# Editing a minibinder against a bacterial cytoplasmic protein

The target is a bacterial cytoplasmic protein, or possibly one domain of it.

Target sequence: MKAVKIPYDQLSPGALHGVLEEFVTRDGTDYGEVEIPVETKIAQVLAQFRSGKAVIVFDQETESCTILRIDDPLVKTLG

Starting binder sequence: SPELEILLKISLNMGKELEKYLEEAEEAPVEEVEIKAYKIYDKYIKILRNTVKNEGIAEELAKAIRALFRTDLRYQLKKFRKRKAAKAANQ

Predicted complex (target, then binder):
């Protein structure tokens, strides 16, 4: 099993928040971007989950969770 | 899938127990909290190994549980430290 889709709404609140926070803080502030508070970035990603546009994926090779858009080619291969 | 259901159930219960402990551990040093958190993790890894007899499948699920535990603990410790700092400032 190379990667697994994880339903965001079946994680504990702490695990969900932890995945979200790590995702939005991973790259830091892009040069030229207006600084957006972490909690605002988290809310934006949560809205993508609620609209069905994003999915959490556990990657076995990196042993980590990430967030992909539902239309990502990698997600299509997971079923 | 049965494997996904097992992963989600164990991870959810582990996260609930971790959160409950950290709510009750207001006075403990961070080092003691981390030790207890990993005892909770070890408990749920034992549950996983008793539930999933195929060792290869159990190892794969344990990797996912470890990843979810680490991120849950990181968030819970951040909240715990913030509460301790706020309490110290009020004294």
């Amino acid at each position: 099993m190379k990667a697994v889709k994880i339903p965001y709404d079946q994680l504990s609140p702490g695990a969900l928040h932890g995945v979200l926070e790590e995702f939005v803080t991973r790259d830091g502030t892009d040069y030229g971007e207006v600084e957006i508070p972490v909690e605002t970035k988290i809310a934006q990603v949560l809205a993508q989950f609620r609209s069905g546009k994003a999915v959490i994926v556990f990657d076995q090779e990196t042993e980590s969770c990430t967030i992909l858009r539902i239309d990502d080619p990698l997600v299509k291969t997971l079923g | 899938s049965p494997e996904l259901e097992i992963l989600l159930k164990i991870s959810l219960n582990m996260g609930k127990e971790l959160e409950k402990y950290l709510e009750e551990a207001e006075e403990a040093p961070v080092e003691e909290v981390e030790i207890k958190a990993y005892k909770i993790y070890d408990k749920y890894i034992k549950i996983l190994r008793n539930t999933v007899k195929n060792e290869g499948i159990a190892e794969e699920l344990a990797k996912a549980i470890r990843a979810l535990f680490r991120t849950d603990l990181r968030y819970q410790l951040k909240k715990f430290r913030k509460r301790k700092a706020a309490k110290a400032a009020n004294q």

All structures and binding outcomes here are computational predictions, not experimental measurements.

## Trial 1: K to R at position 79

Is K to R at position 79 likely to make the binder stickier toward the target?

Prediction: No, binding is likely about unchanged.

Neither side chain makes a lasting target contact from this spot on the binder's third helix, and both are positively charged. Binder L68 picks up a contact with target C65, to no apparent benefit. The starting sequence remains the working design.

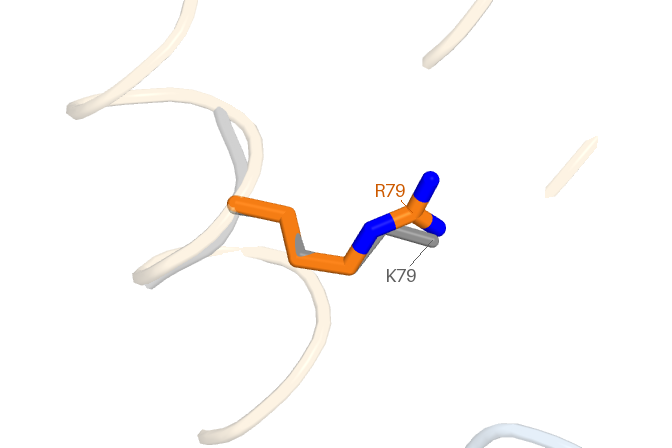
K to R at position 79, with the old side chain gray and the new one orange; target residues, otherwise blue, are too distant to appear. Dashes in these pictures mark polar contacts in a single prediction; the text goes by what most predictions agree on, which may be fewer bonds.

## Trial 2: D to F at position 72, Y to H at position 75

With D to F at position 72 and Y to H at position 75, is the binder at least as good as the working design?

Prediction: No, it falls far short.

Binder D72 hydrogen-bonds to target S12 and rests against G14 and A15, while binder Y75 lies over target G14 and H17. The variant cannot be placed reliably on the target. Losing the hydrogen bond or shrinking the ring at 75 could be responsible, but the effects cannot be separated. Both edits are dropped.

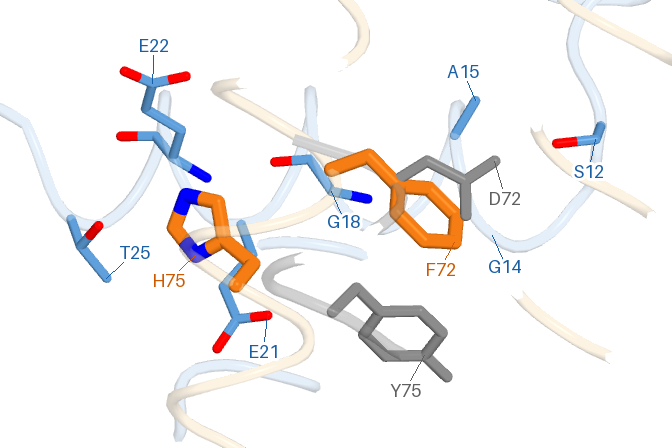
D to F at position 72 and Y to H at position 75, with target residues including S12, G14, A15 and G18.

## Trial 3: Q to L at position 76

How does the variant with Q to L at position 76 bind compared with the working design?

Prediction: It binds more weakly.

Binder Q76, on the third helix, only grazes target G14, and the leucine variant has no dependable bound structure. So faint a contact does not explain the loss. Glutamine stays.

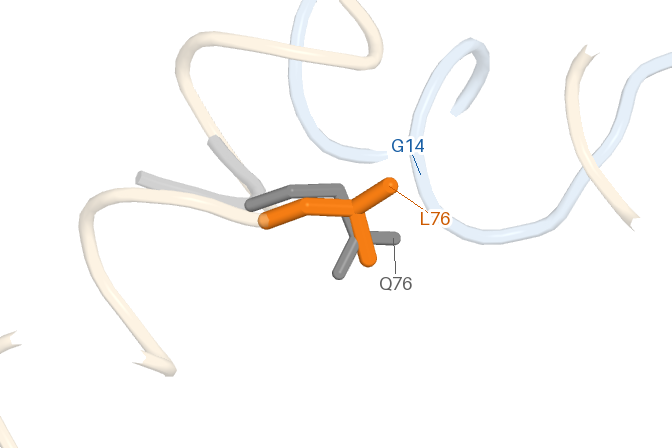
Q to L at position 76, beside target G14.

## Trial 4: A to P at position 64

Is A to P at position 64 likely to make the binder stickier?

Prediction: Yes, likely much stickier.

Alanine and proline both sit against target F58. Two other contacts appear along the third helix: binder K63 with target F58, and binder L68 with target C65. Proline often disrupts helices, but here its rigid, nonpolar ring may fit the aromatic surface better or settle the nearby backbone. The edit joins the working design.

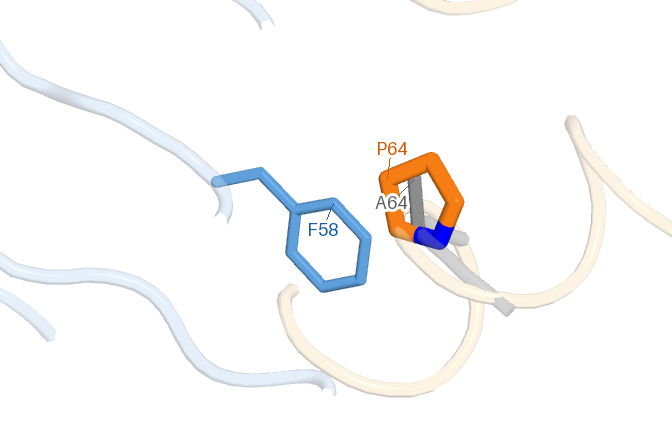
A to P at position 64, beside target F58.

## Trial 5: L to S at position 12

Does the variant with L to S at position 12 meet the bar set by the working design?

Prediction: Yes, it roughly matches it.

Binder L12, on the first helix, leans on target S12. The smaller, polar serine only brushes target Q10, which suggests that the leucine contact contributes little. With no clear gain, L12 stays.

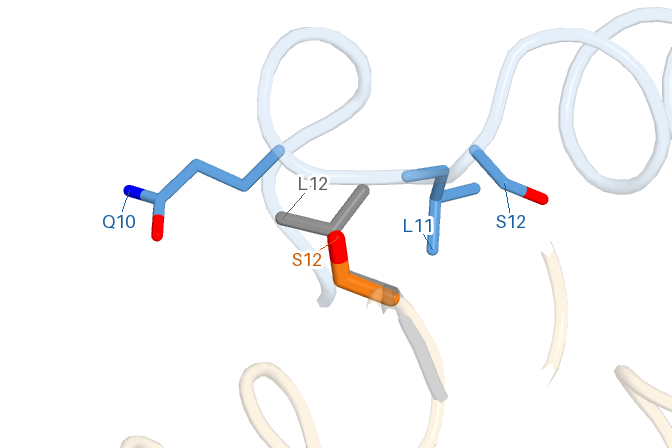
L to S at binder position 12, with target Q10, L11 and S12.

## Trial 6: L to H at position 8

How does L to H at position 8 affect binding?

Prediction: The variant binds more weakly than the working design.

Binder L8, on the first helix, meets target P7 and Q10. Histidine keeps both and adds target I6, so touching more residues is no guarantee of improvement. Its polar ring may suit this partly greasy loop less well. The edit is discarded.

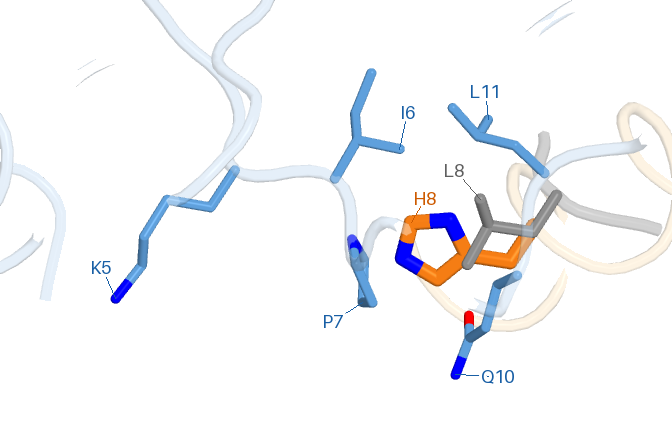
L to H at position 8, with target K5, I6, P7, Q10 and L11.

## Trial 7: K to W at position 63, Y to W at position 75

Are K to W at position 63 and Y to W at position 75 likely to make the binder stickier?

Prediction: No, likely less sticky.

Binder W63 touches target F58 and E63, as lysine does. Binder W75 keeps tyrosine's contacts with target G14 and H17 and adds a hydrogen bond to H17. Removing a positive charge near target E63 may outweigh that bond, though either bulky ring could be at fault. Neither edit is kept.

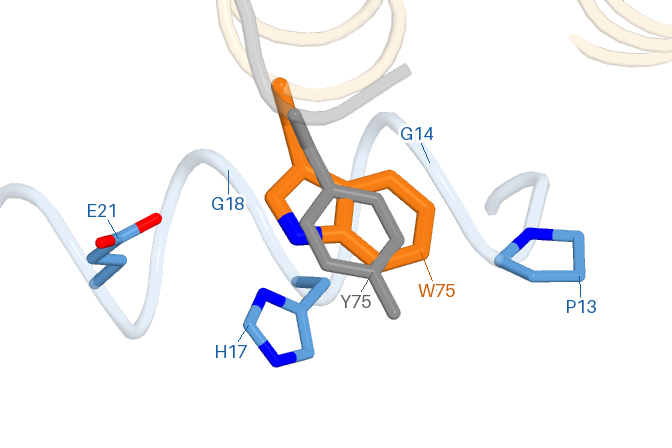
Y to W at position 75, with target P13, G14, H17, G18 and E21.

## Trial 8: T to N at position 71

Is the variant with T to N at position 71 at least as good as the working design?

Prediction: Yes, and it surpasses it.

Binder T71, on the third helix, touches target G18 and hydrogen-bonds to E22 and the backbone of G18 and V19. Asparagine nestles against G18 and V19 without those bonds, and binder R74 loses its salt bridge to target E22. The contacts do not readily explain the gain. N71 is carried forward.

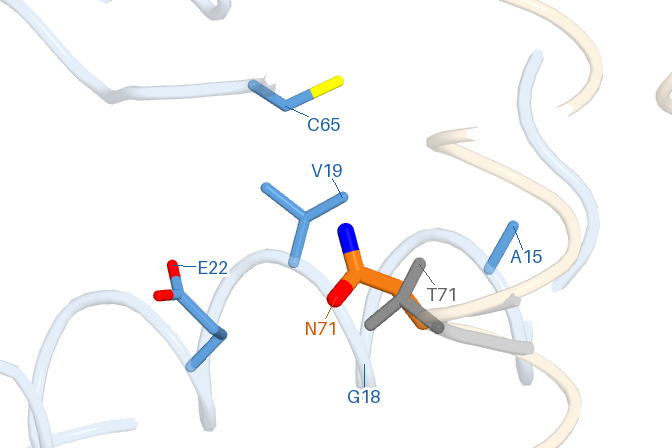
T to N at position 71, with target A15, G18, V19, E22 and C65.

## Trial 9: K to L at position 16, D to G at position 72

How does binding change with K to L at position 16 and D to G at position 72?

Prediction: The variant binds more tightly than the working design.

On the first helix, K16 has no stable partner, whereas L16 rests on target S12. Binder G72 gives up aspartate's hydrogen bond to S12 and only skims target G14, A15 and G18. Binder E19 now hydrogen-bonds to target S12 and the G14 backbone, while binder L8 loses touch with target Q10.

The pair may let the first helix take over at S12, though neither edit can be credited alone. Both enter the working design.

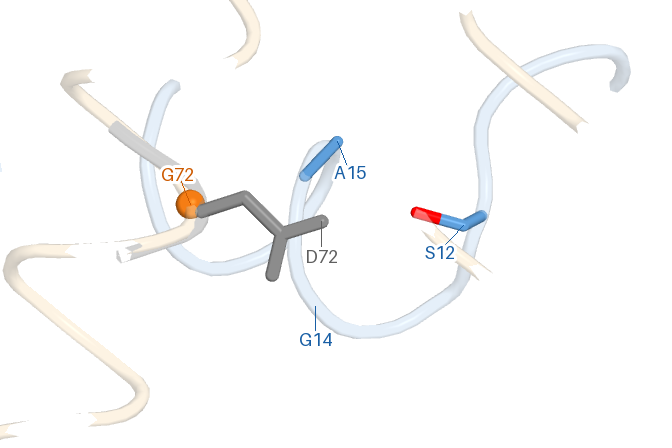
D to G at position 72, with target S12, G14 and A15.

## Trial 10: L to G at position 8, E to Y at position 19

Are L to G at position 8 and E to Y at position 19 likely to make the binder stickier?

Prediction: No, likely far less sticky.

Binder L8 covers target P7, and binder E19 hydrogen-bonds to target S12 and G14. No trustworthy bound arrangement emerges for the variant. Glycine lacks a side chain and tyrosine lacks a carboxylate, so the first helix may lose both footholds. The edits are dropped.

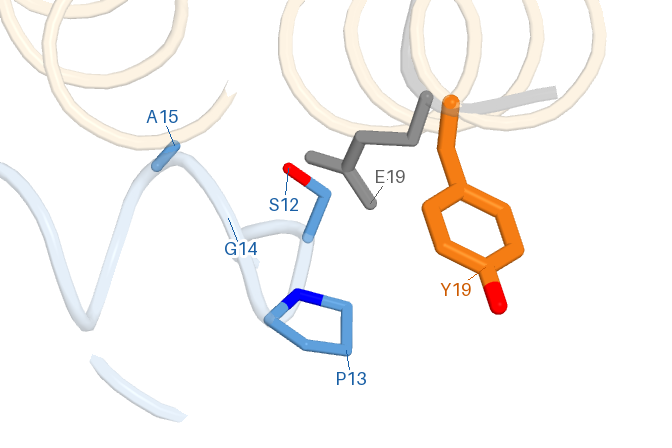
E to Y at position 19, with target S12, P13, G14 and A15.

## Trial 11: L to Y at position 68

Does the variant with L to Y at position 68 measure up to the working design?

Prediction: No, it falls far short.

Binder L68, on the third helix, tucks against target L11 and C65. With tyrosine, the binder's placement becomes uncertain. This nonpolar patch probably cannot accommodate a large ring tipped with a hydroxyl group. Leucine stays.

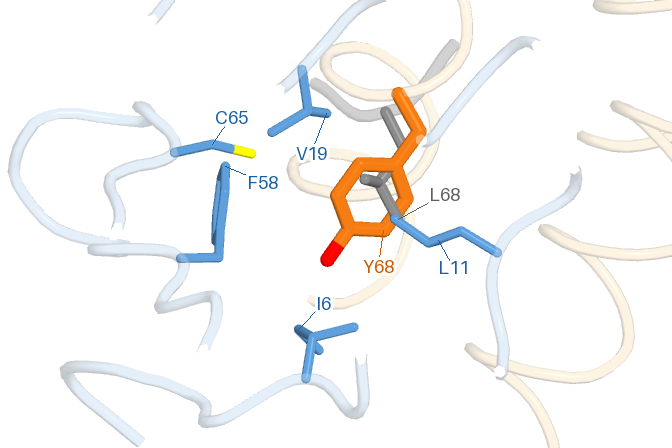
L to Y at position 68, with target I6, L11, V19, F58 and C65.

## Trial 12: E to N at position 19, K to R at position 63

How does the variant with E to N at position 19 and K to R at position 63 bind?

Prediction: It binds more weakly than the working design.

The shorter binder N19 loses glutamate's hold on target S12 and G14. Binder R63 keeps the contact with target F58 and the salt bridge to E63, and adds hydrogen bonds to target Q60. The loss at 19 plausibly outweighs those additions, but arginine is not tested alone. Neither edit is kept.

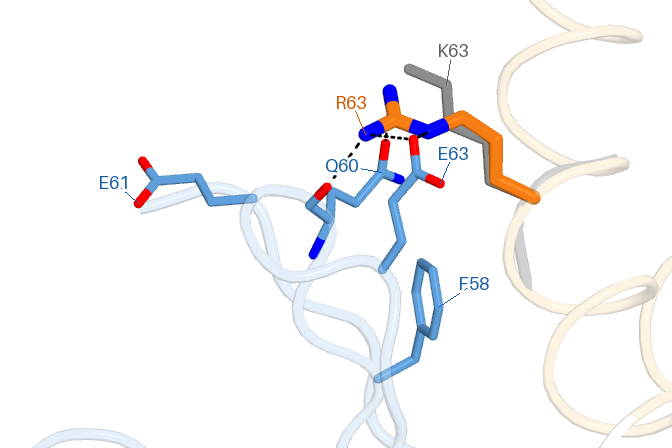
K to R at position 63, with target F58, Q60, E61 and E63.

## Trial 13: L to I at position 68

Is L to I at position 68 likely to make the binder stickier?

Prediction: No, likely about the same.

Isoleucine keeps the contact with target L11 and trades C65 for I6, while binder N71 gains a contact with target E22. The patch seems to accept another greasy side chain of the same size. The working design retains L68.

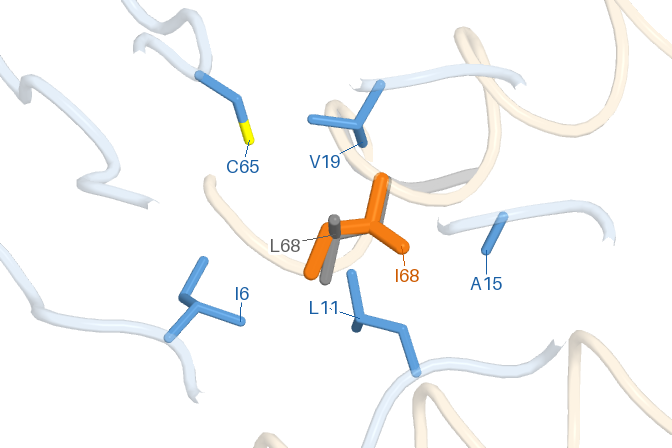
L to I at position 68, with target I6, L11, A15, V19 and C65.

## Trial 14: L to H at position 68, K to R at position 78

With L to H at position 68 and K to R at position 78, does the binder at least match the working design?

Prediction: No, it falls far below it.

Binder L68 meets target L11 and C65, and binder K78 forms a salt bridge with target E21. The variant finds no convincing position on the target. Arginine preserves the charge, so the polar ring at 68 is the likelier culprit, echoing tyrosine there. Both edits are set aside.

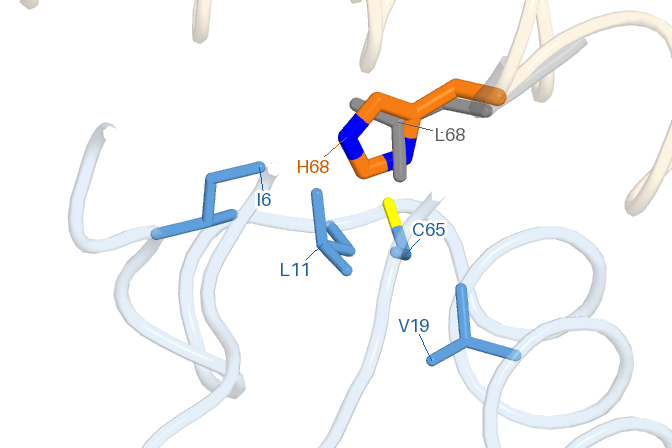
L to H at position 68, overlaid on the working design's pose, with target I6, L11, V19 and C65.

## Trial 15: K to E at position 63

How does K to E at position 63 affect binding?

Prediction: The variant binds far more weakly than the working design.

The binder's new glutamate still touches target F58, but the salt bridge with target E63 gives way to neighboring negative charges. Binder L16 loses its contact with target S12, and binder E19 loses its hydrogen bonds. Repulsion may shift the whole binder, and new contacts from binder L8 and L68 to target Q10 and A15, respectively, do not compensate. Lysine stays.

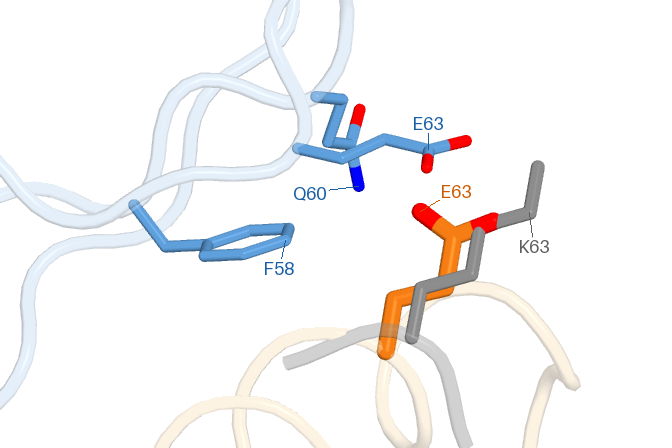
K to E at binder position 63, with target F58, Q60 and E63.

## Trial 16: G to H at position 72

Is G to H at position 72 likely to make the binder stickier?

Prediction: No, binding is likely much the same.

Histidine presses against target G14 and A15, which glycine merely grazes, and hydrogen-bonds to the A15 backbone. Binder L68 gains target I6, and binder N71 trades target V19 for E22. There appears to be room here, but little reward for filling it. Glycine stays.

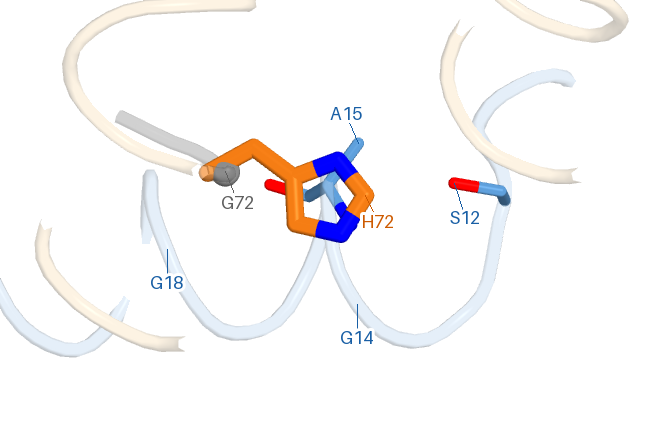
G to H at position 72, with target S12, G14, A15 and G18.

## The resulting design

The best design comes from trial 9 and carries K to L at position 16, A to P at position 64, T to N at position 71 and D to G at position 72. It is predicted to bind far better than the start, with a confidently modelled interface.

Final sequence: SPELEILLKISLNMGLELEKYLEEAEEAPVEEVEIKAYKIYDKYIKILRNTVKNEGIAEELAKPIRALFRNGLRYQLKKFRKRKAAKAANQ

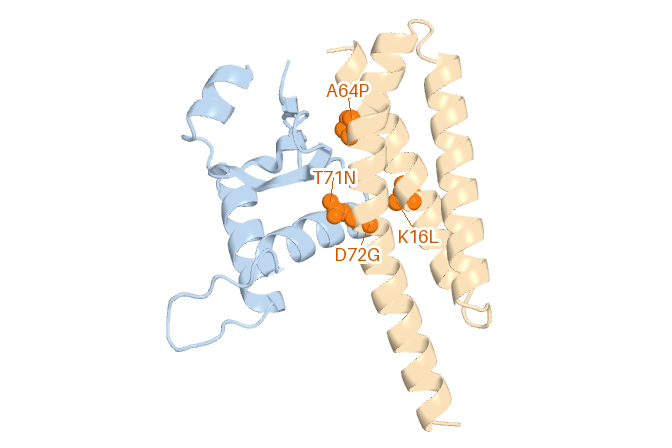
The whole final complex, with the target pale blue, the binder pale orange and side chains that differ from the start as orange spheres.

## What this target wants from a binder

The predictions favor a compact nonpolar center on the binder's third helix: P64 and A67 against target F58, and leucine or isoleucine at 68 against target L11. Beside it, asparagine is preferred to threonine at 71, facing target G18 and V19, while binder Y75 covers target G14 and H17.

Positive charges flank this center, with binder K63 and R66 pairing with target E63, and binder K78 with target E21. The evidence is strongest for K63. On the first helix, the favored arrangement places L8 on target P7, L16 on target S12, and E19 within hydrogen-bonding reach of target S12 and G14, although edits at 16 and 19 are never tested alone.

Binder positions 12 and 79 tolerate the alternatives tried, and 72 accepts glycine or histidine. The predictions argue against a negative charge at 63, polar rings at 68, histidine at 8 and leucine at 76, and more tentatively against replacing binder E19 or Y75.